# Designing a minibinder for the threonine transporter

The target is the threonine transporter, possibly a single domain of it.

Target sequence: MNNKIFNTEFEMSLRLLLVLSLSKNKNRTLDDLVTADFISNYSKEIGLSDSNLHGDNEFSFSEFSARRLLAQGAIKNLVLENMIKVSYSKDGFQYFISNRGQTLCSSLTSDYATEYRIYAKKALTYMDSKNDKELLNLFGQAASKSLWKE

Starting binder: MTREEFREIAKKVLKDVGLSEEELEEFVDLKYKNFEKLRDNMNEEDEKKYVKRVASFGKDAVILLKAIEEDR

Predicted complex (target, then binder):
């Protein structure tokens, strides 16, 4: 498949750029970004909203791992194109939006982008209210439910 | 919803971004397959919302691609 603008990695780039635009005062790790995007897509299953943005109703760890792999590629491309910047810390690489990235996000006024921002803002607020242990428990519970459906 | 109905709705949403007919067909081929996997869970109103939402994200993708191409 050679569609450069409608593939899942490029679309992940758009979502992660939007997440970072909402997180101006805090650098985020790759895992933070994957978590925020995951929560945004599965808000109904974790009780944050009445519906899911993409219509998917099933959680699985294989989908989480696949999203992390896509996010690695998306982040690499966003850094290379100067849409986001990277810093390093004891927790590893952390990312934040560039001025160019902020300007681009200001032009993203579609219905999808508007709705995604609503879900992503809730996700970031939820994540910032939890510690690492609480977040790991949440994902462990979701993974257990997915495994038992088989 | 038929593929032709899906295409016409997507075309209207995407009309301002300058896609060729070939690019529009590639979009529809990819996104209609995903739609078919989910359609059993959608009524007619949900189907229209789905295609409009997916196409609007496509507009965002074109905006990002054009911004990237301006630096090259």
């Amino acid at each position: 498949m050679n569609n450069k603008i409608f593939n899942t990695e490029f679309e992940m780039s758009l979502r992660l750029l939007l997440v970072l635009s909402l997180s101006k005062n805090k650098n985020r790790t790759l895992d933070d970004l994957v978590t925020a995007d995951f929560i945004s897509n599965y808000s109904k299953e974790i009780g944050l909203s009445d519906s899911n943005l993409h219509g998917d109703n099933e959680f699985s760890f294989s989908e989480f791992s696949a999203r992390r792999l896509l996010a690695q590629g998306a982040i690499k491309n966003l850094v290379l194109e100067n849409m986001i910047k990277v810093s390093y810390s004891k927790d590893g690489f952390q990312y934040f939006i560039s001025n160019r990235g902020q300007t681009l996000c200001s032009s993203l006024t579609s219905d999808y982008a508007t709705e995604y921002r609503i879900y992503a803002k809730k996700a970031l607020t939820y994540m910032d209210s939890k510690n690492d242990k609480e977040l790991l428990n949440l994902f462990g519970q979701a993974a257990s439910k997915s495994l038992w459906k088989e | 919803m038929t593929r032709e109905e899906f295409r016409e709705i997507a075309k209207k949403v995407l009309k301002d971004v300058g896609l060729s007919e070939e690019e529009l067909e590639e979009f529809v081929d990819l996104k209609y397959k995903n739609f078919e996997k989910l359609r059993d869970n959608m009524n007619e109103e949900d189907e229209k919302k789905y295609v409009k939402r997916v196409a609007s994200f496509g507009k965002d993708a074109v905006i990002l691609l054009k911004a990237i191409e301006e630096d090259r």

Every structure and binding effect here is predicted by computer rather than measured.

## Ala67 to Val

Problem: Is predicted binding enhanced by mutating Ala67 to Val in the binder's third helix?

Solution: No, it is essentially unaltered. Valine keeps the backbone hydrogen bond to target Arg100 and adds packing against target Leu104, to no evident benefit. The starting design remains the incumbent, the best so far.

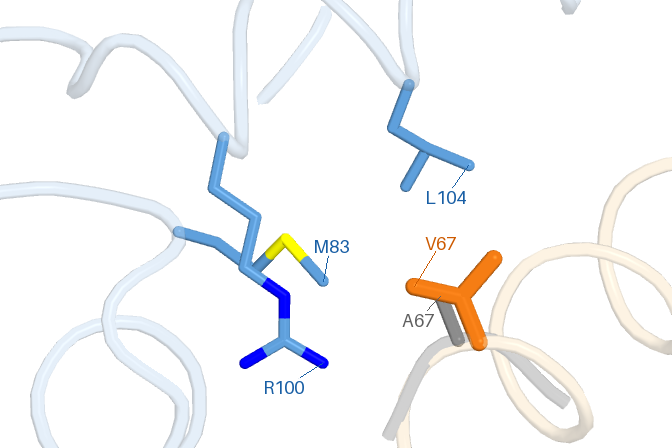
Ala67 to Val beside target Arg100 and Leu104, with the old side chain gray, the new one orange and target residues blue. Dashes in these pictures mark polar contacts in a single prediction; some don't hold up in repeat predictions, and the text doesn't count them.

## Arg53 to Lys, Asp60 to Ala, Leu65 to Trp, Asp71 to Glu

Problem: Do these mutations improve predicted binding, or are they a liability?

Solution: They are a liability and are dropped. Lys53 still pairs with target Glu115 but leaves target Tyr112. Ala60 cannot hydrogen-bond to target Ser110, and Glu71 loses the salt bridge to target Arg100. These losses may outweigh Trp65's added contact with target Lys4.

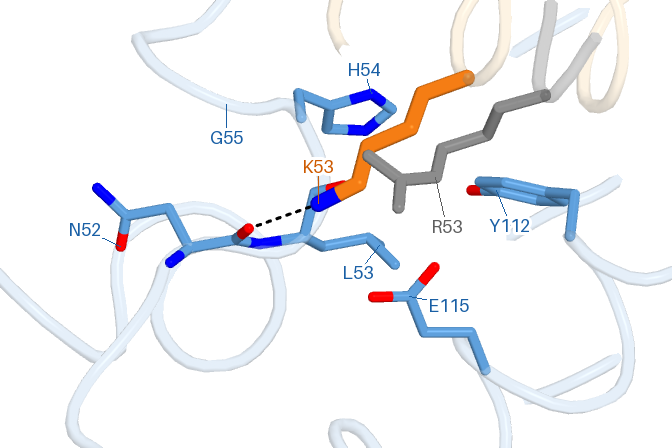
Arg53 to Lys near target Tyr112 and Glu115.

## Phe27 to Leu, Leu30 to Gly, Asp60 to Ile, Leu64 to Asn

Problem: What is the predicted verdict on this variant: tighter, looser or the same?

Solution: Far looser, with no reliable bound structure. In the incumbent, Phe27 and Leu30 cover target Phe6, while Leu64 rests among target Phe10, Leu14, Met83 and Leu104. Stripping hydrophobic surface from both patches plausibly hurts, though no mutation is isolated.

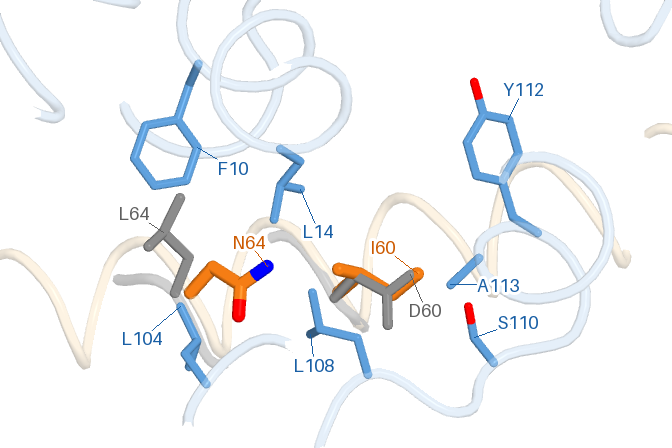
Leu64 to Asn and Asp60 to Ile, overlaid on the incumbent's pose near target Phe10, Leu14 and Ser110.

## Arg53 to Gln, Ala61 to Leu

Problem: Does this third-helix variant retain, exceed or fall short of the incumbent's predicted binding?

Solution: It exceeds it and becomes the incumbent. Ala61 touches target Ile5 and Phe10, whereas leucine spans target Phe6, Phe10, Glu11 and Leu14, plausibly filling hydrophobic space. Gln53 exchanges the salt bridge to target Glu115 for a hydrogen bond. Either mutation could contribute.

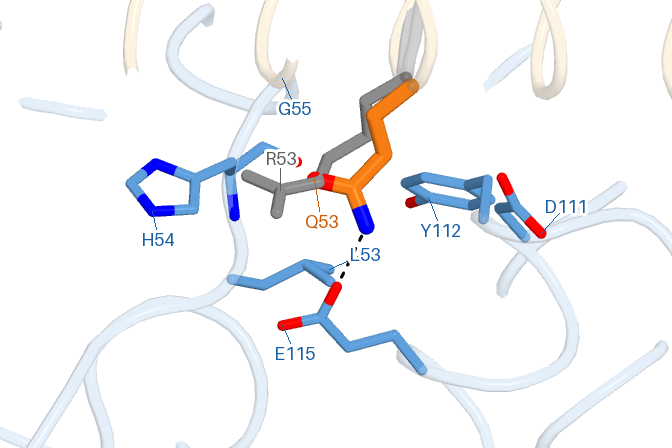
Arg53 to Gln near target His54 and Glu115.

## Ser56 to Met, Ile68 to Arg

Problem: Would these third-helix mutations be a predicted step backward?

Solution: Yes, a large one. Met56 loses serine's hydrogen bond to the backbone of target Tyr112. Arg68 gains a salt bridge to target Glu81 but brings charge beside target Phe10, where isoleucine may fit better.

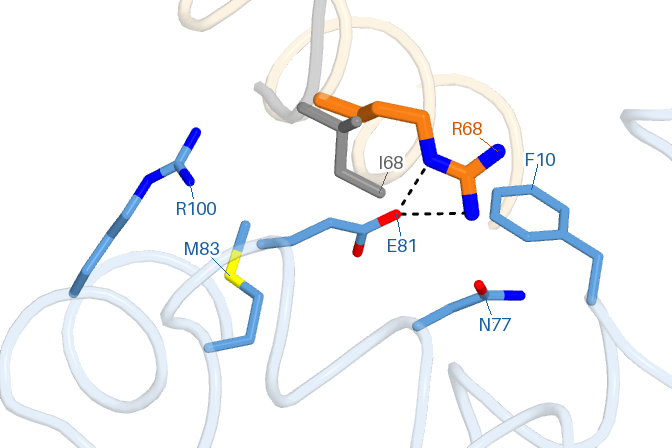
Ile68 to Arg near target Phe10 and Glu81.

## Phe57 to Gln

Problem: Relative to the incumbent, is this third-helix variant predicted to bind more tightly or loosely?

Solution: More tightly, so it takes over. Phenylalanine packs against target Glu11, Leu14, Arg15 and Tyr112. Glutamine keeps only Tyr112 but hydrogen-bonds to it, while binder Ser56 gains hydrogen bonds to target Ser110 and the Asp111 backbone. This partly charged surface seems to prefer a slimmer, polar partner.

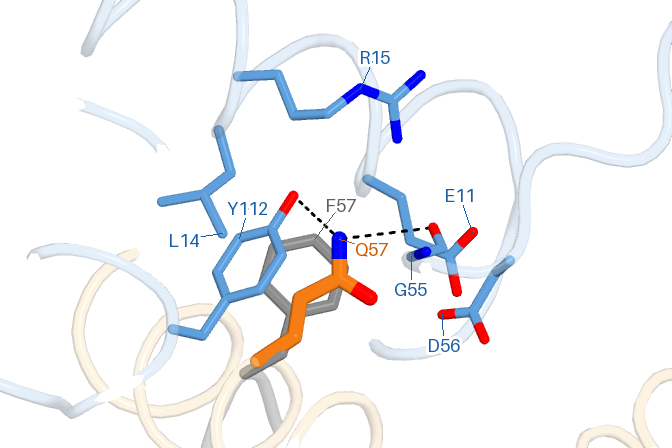
Phe57 to Gln near target Glu11, Arg15 and Tyr112.

## Glu26 to Arg, Phe27 to Leu

Problem: Is predicted binding enhanced by these second-helix mutations?

Solution: No, it is essentially unaltered, and the incumbent stays. Leu27 packs against target Phe6 as phenylalanine does, and Arg26 shifts there from target Met1. Binder Ser56 loses its newest hydrogen bonds, but Phe6 stays covered.

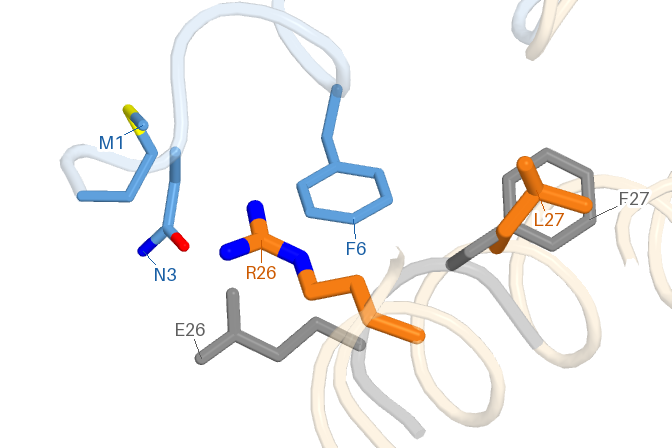
Glu26 to Arg and Phe27 to Leu near target Met1 and Phe6.

## Leu61 to Arg

Problem: Does this third-helix mutation improve predicted binding, or is it a liability?

Solution: It is a severe liability, leaving no dependable pose. Leucine nestles against target Phe6, Phe10 and Leu14. Burying a charge there is probably too costly, even with target Glu11 nearby.

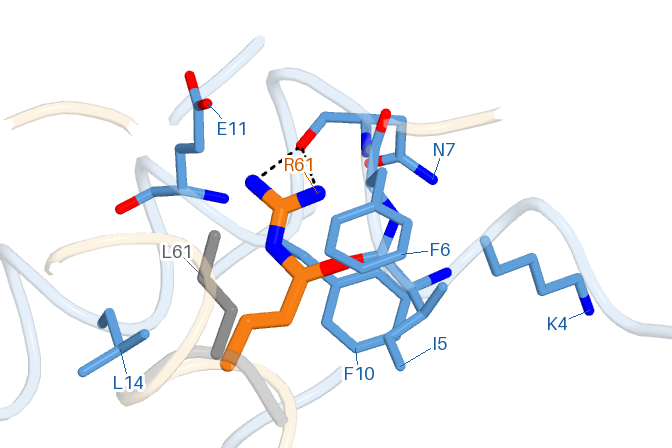
Leu61 to Arg near target Phe6, Phe10, Glu11 and Leu14.

## Asn34 to Phe

Problem: What is the predicted verdict on this second-helix mutation: tighter, looser or the same?

Solution: About the same, so Asn34 stays. A hydrogen bond to target Glu58 gives way to packing against target Asn57 and Glu58, apparently an even trade.

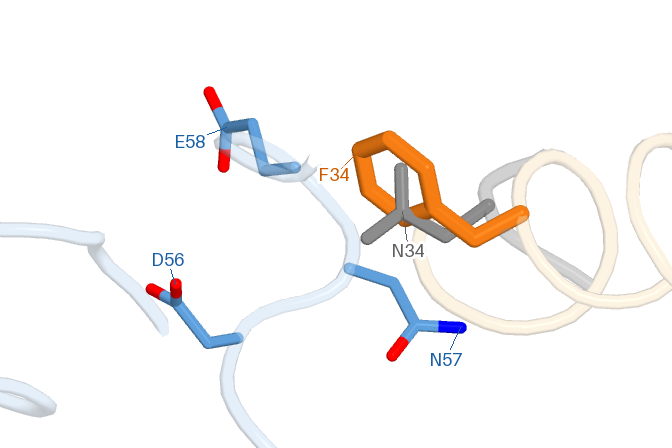
Asn34 to Phe near target Asn57 and Glu58.

## Gln57 to Trp, Asp71 to Tyr

Problem: Does this variant retain, exceed or fall short of the incumbent's predicted binding?

Solution: It falls far short. Trp57 reaches target Glu11, Leu14, Arg15 and Leu18 but loses the hydrogen bond to target Tyr112, and binder Ser56 loses bonds too. In the binder's tail, Tyr71 forfeits the salt bridge to target Arg100. Either may be responsible, but broader contact does not guarantee a better fit.

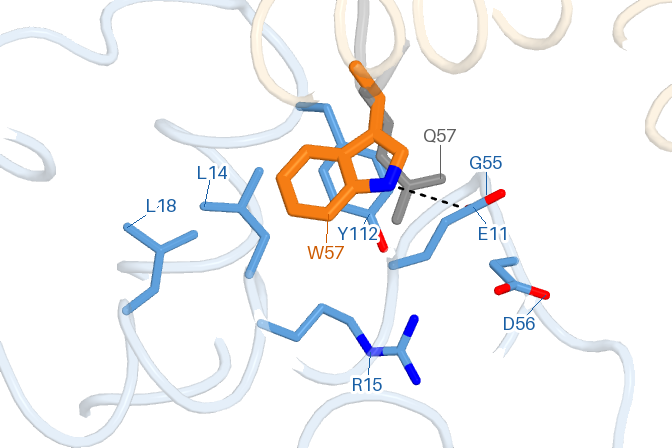
Gln57 to Trp near target Glu11, Arg15 and Tyr112.

## Gln53 to Arg

Problem: Would restoring this third-helix arginine be a predicted step backward?

Solution: No, more like standing still, and Gln53 stays. A salt bridge to target Glu115 replaces hydrogen bonds to that residue and the target His54 backbone. This indifference suggests Leu61 drove the earlier paired gain.

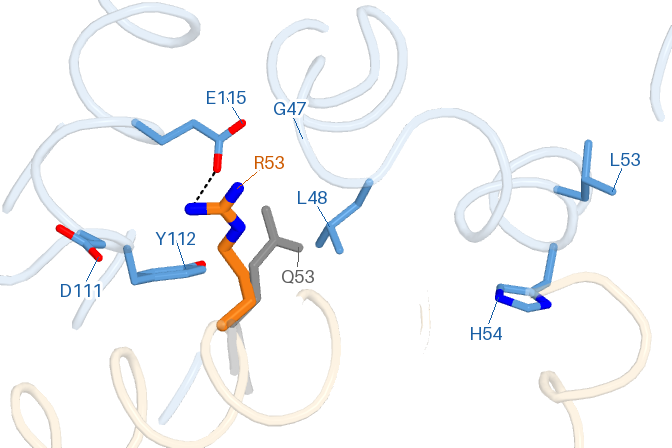
Gln53 to Arg near target His54 and Glu115.

## Ser56 to Asn, Asp60 to Trp, Leu64 to Val, Asp71 to Trp

Problem: Relative to the incumbent, is this variant predicted to bind more tightly or loosely?

Solution: Far more loosely, without a credible docked structure. The incumbent's Ser56 and Asp60 hydrogen-bond to target Ser110, and its Asp71 pairs with target Arg100. Larger replacements may disrupt these bonds, while valine may underfill Leu64's hydrophobic site.

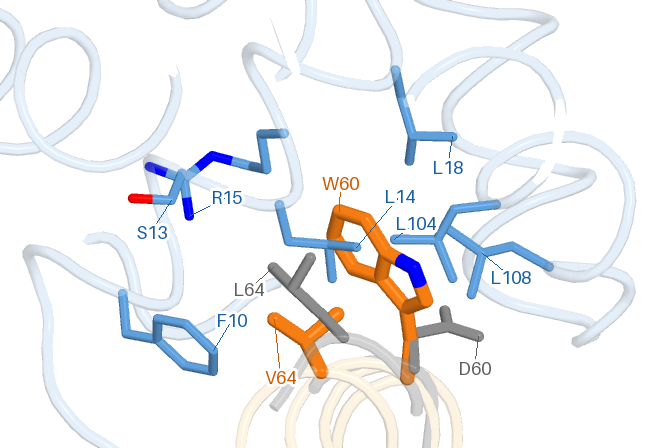
Asp60 to Trp and Leu64 to Val, overlaid on the incumbent's pose near target Phe10, Leu14 and Leu108.

## Lys31 to Arg

Problem: Is predicted binding enhanced by this second-helix mutation?

Solution: No, it is diminished. Lysine forms salt bridges with target Glu11 and Asp56, while arginine keeps only the first. Losing a partner with nothing in exchange may explain the decline.

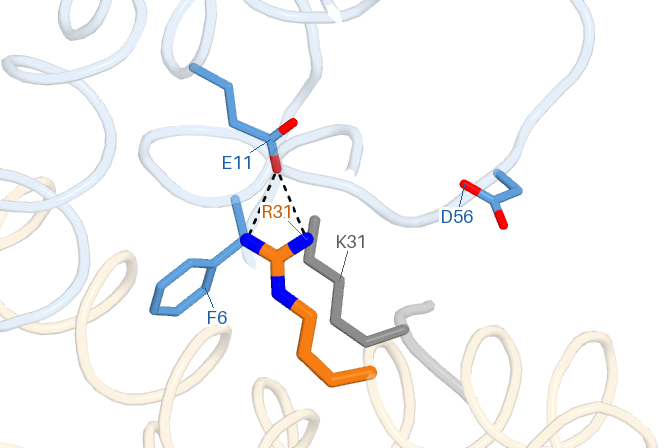
Lys31 to Arg near target Glu11 and Asp56.

## Lys37 to Ile, Leu64 to His

Problem: Do these mutations improve predicted binding, or are they a liability?

Solution: They are a major liability. Ile37, in the second helix, gives up a salt bridge to target Glu58. His64 still meets target Phe10 and Leu104 but loses Leu14, and its polar ring probably suits this greasy site poorly. The blame cannot be divided.

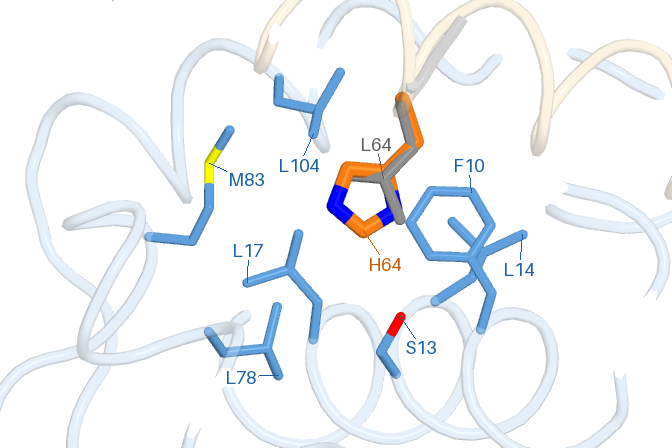
Leu64 to His near target Phe10, Leu14 and Leu104.

## Glu23 to Leu, Lys31 to Tyr, Gln53 to Arg, Leu65 to Ala

Problem: What is the predicted verdict on this variant: tighter, looser or the same?

Solution: Tighter, and it becomes the incumbent. Glu23 only grazes target Phe6, whereas Leu23 packs against target Ile5. Tyr31 trades its predecessor's salt bridges for packing on target Phe6 and Glu11, plus a hydrogen bond to Glu11. Ala65 still touches target Ile5 and Phe10, and Arg53 makes little contact. Better coverage of Ile5 and Phe6 is a plausible cause, though no single mutation can be credited.

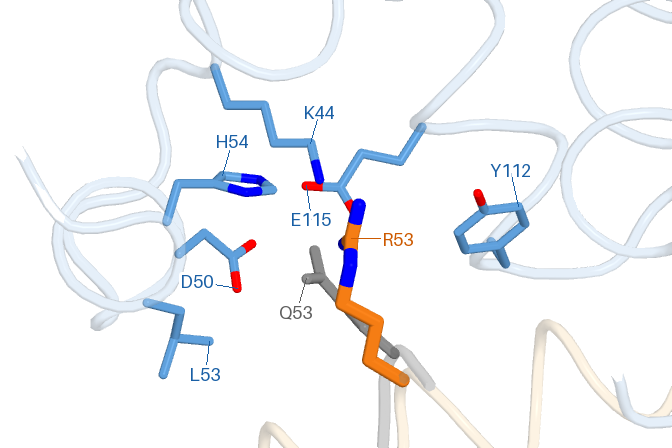
Gln53 to Arg near target Tyr112 and Glu115.

## Leu64 to Met

Problem: Does this third-helix variant retain, exceed or fall short of the incumbent's predicted binding?

Solution: It retains it, and Leu64 stays. Methionine preserves packing with target Phe10, Leu14 and Leu104 and adds Ser13, suggesting that another sizeable nonpolar side chain serves equally well.

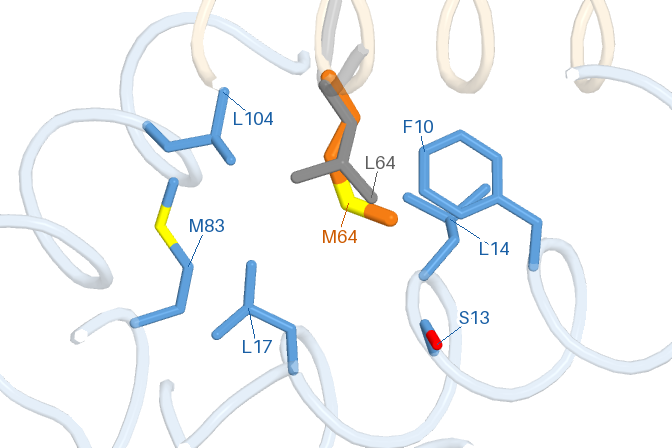
Leu64 to Met near target Phe10, Ser13, Leu14 and Leu104.

## Glu26 to Gln

Problem: Would this second-helix mutation be a predicted step backward?

Solution: No, more like standing still, so Glu26 stays. Glutamine loses the hydrogen bond to target Asn3, which appears dispensable.

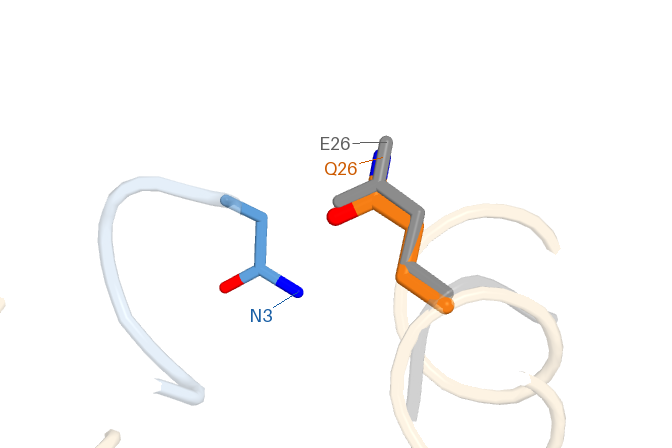
Glu26 to Gln near target Asn3.

## What this target wants

The best design carries Leu23, Tyr31, Gln57, Leu61 and Ala65, with Arg53 restored. It is predicted to bind far better than the start, through a confidently modelled interface.

Final binder: MTREEFREIAKKVLKDVGLSEELLEEFVDLYYKNFEKLRDNMNEEDEKKYVKRVASQGKDLVILAKAIEEDR

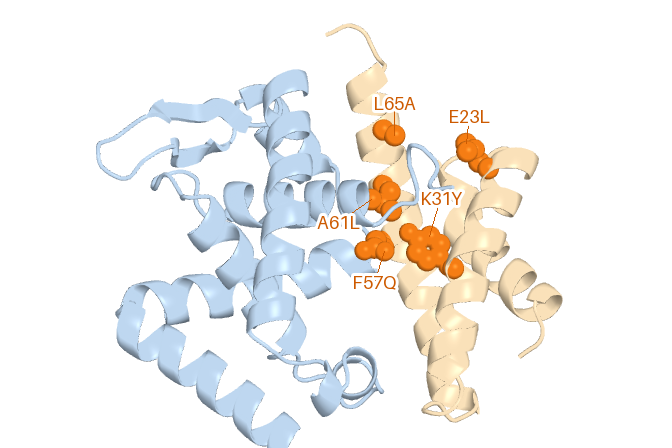
The final complex, with the target pale blue, the binder pale orange and side chains that differ from the start as orange spheres.

The predictions favor a hydrophobic center: binder Leu61 and either Leu or Met at 64 against target Phe10 and Leu14, flanked by binder Ile68. Binder Leu23, Phe27, Leu30 and Tyr31 cover target Ile5 and Phe6, and alanine suffices at binder position 65.

Beside that center, they favor compact polar residues: binder Ser56 and Asp60 hydrogen-bonding to target Ser110, and binder Gln57 to target Tyr112. Binder positions 26, 34, 53 and 67 appear more forgiving.

They argue against arginine at binder position 31 or 61 and phenylalanine at 57. Less certainly, since these mutations come in groups, they discourage polar or small residues at 64, charge at 68, and bulky replacements at 56, 57, 60 and 71.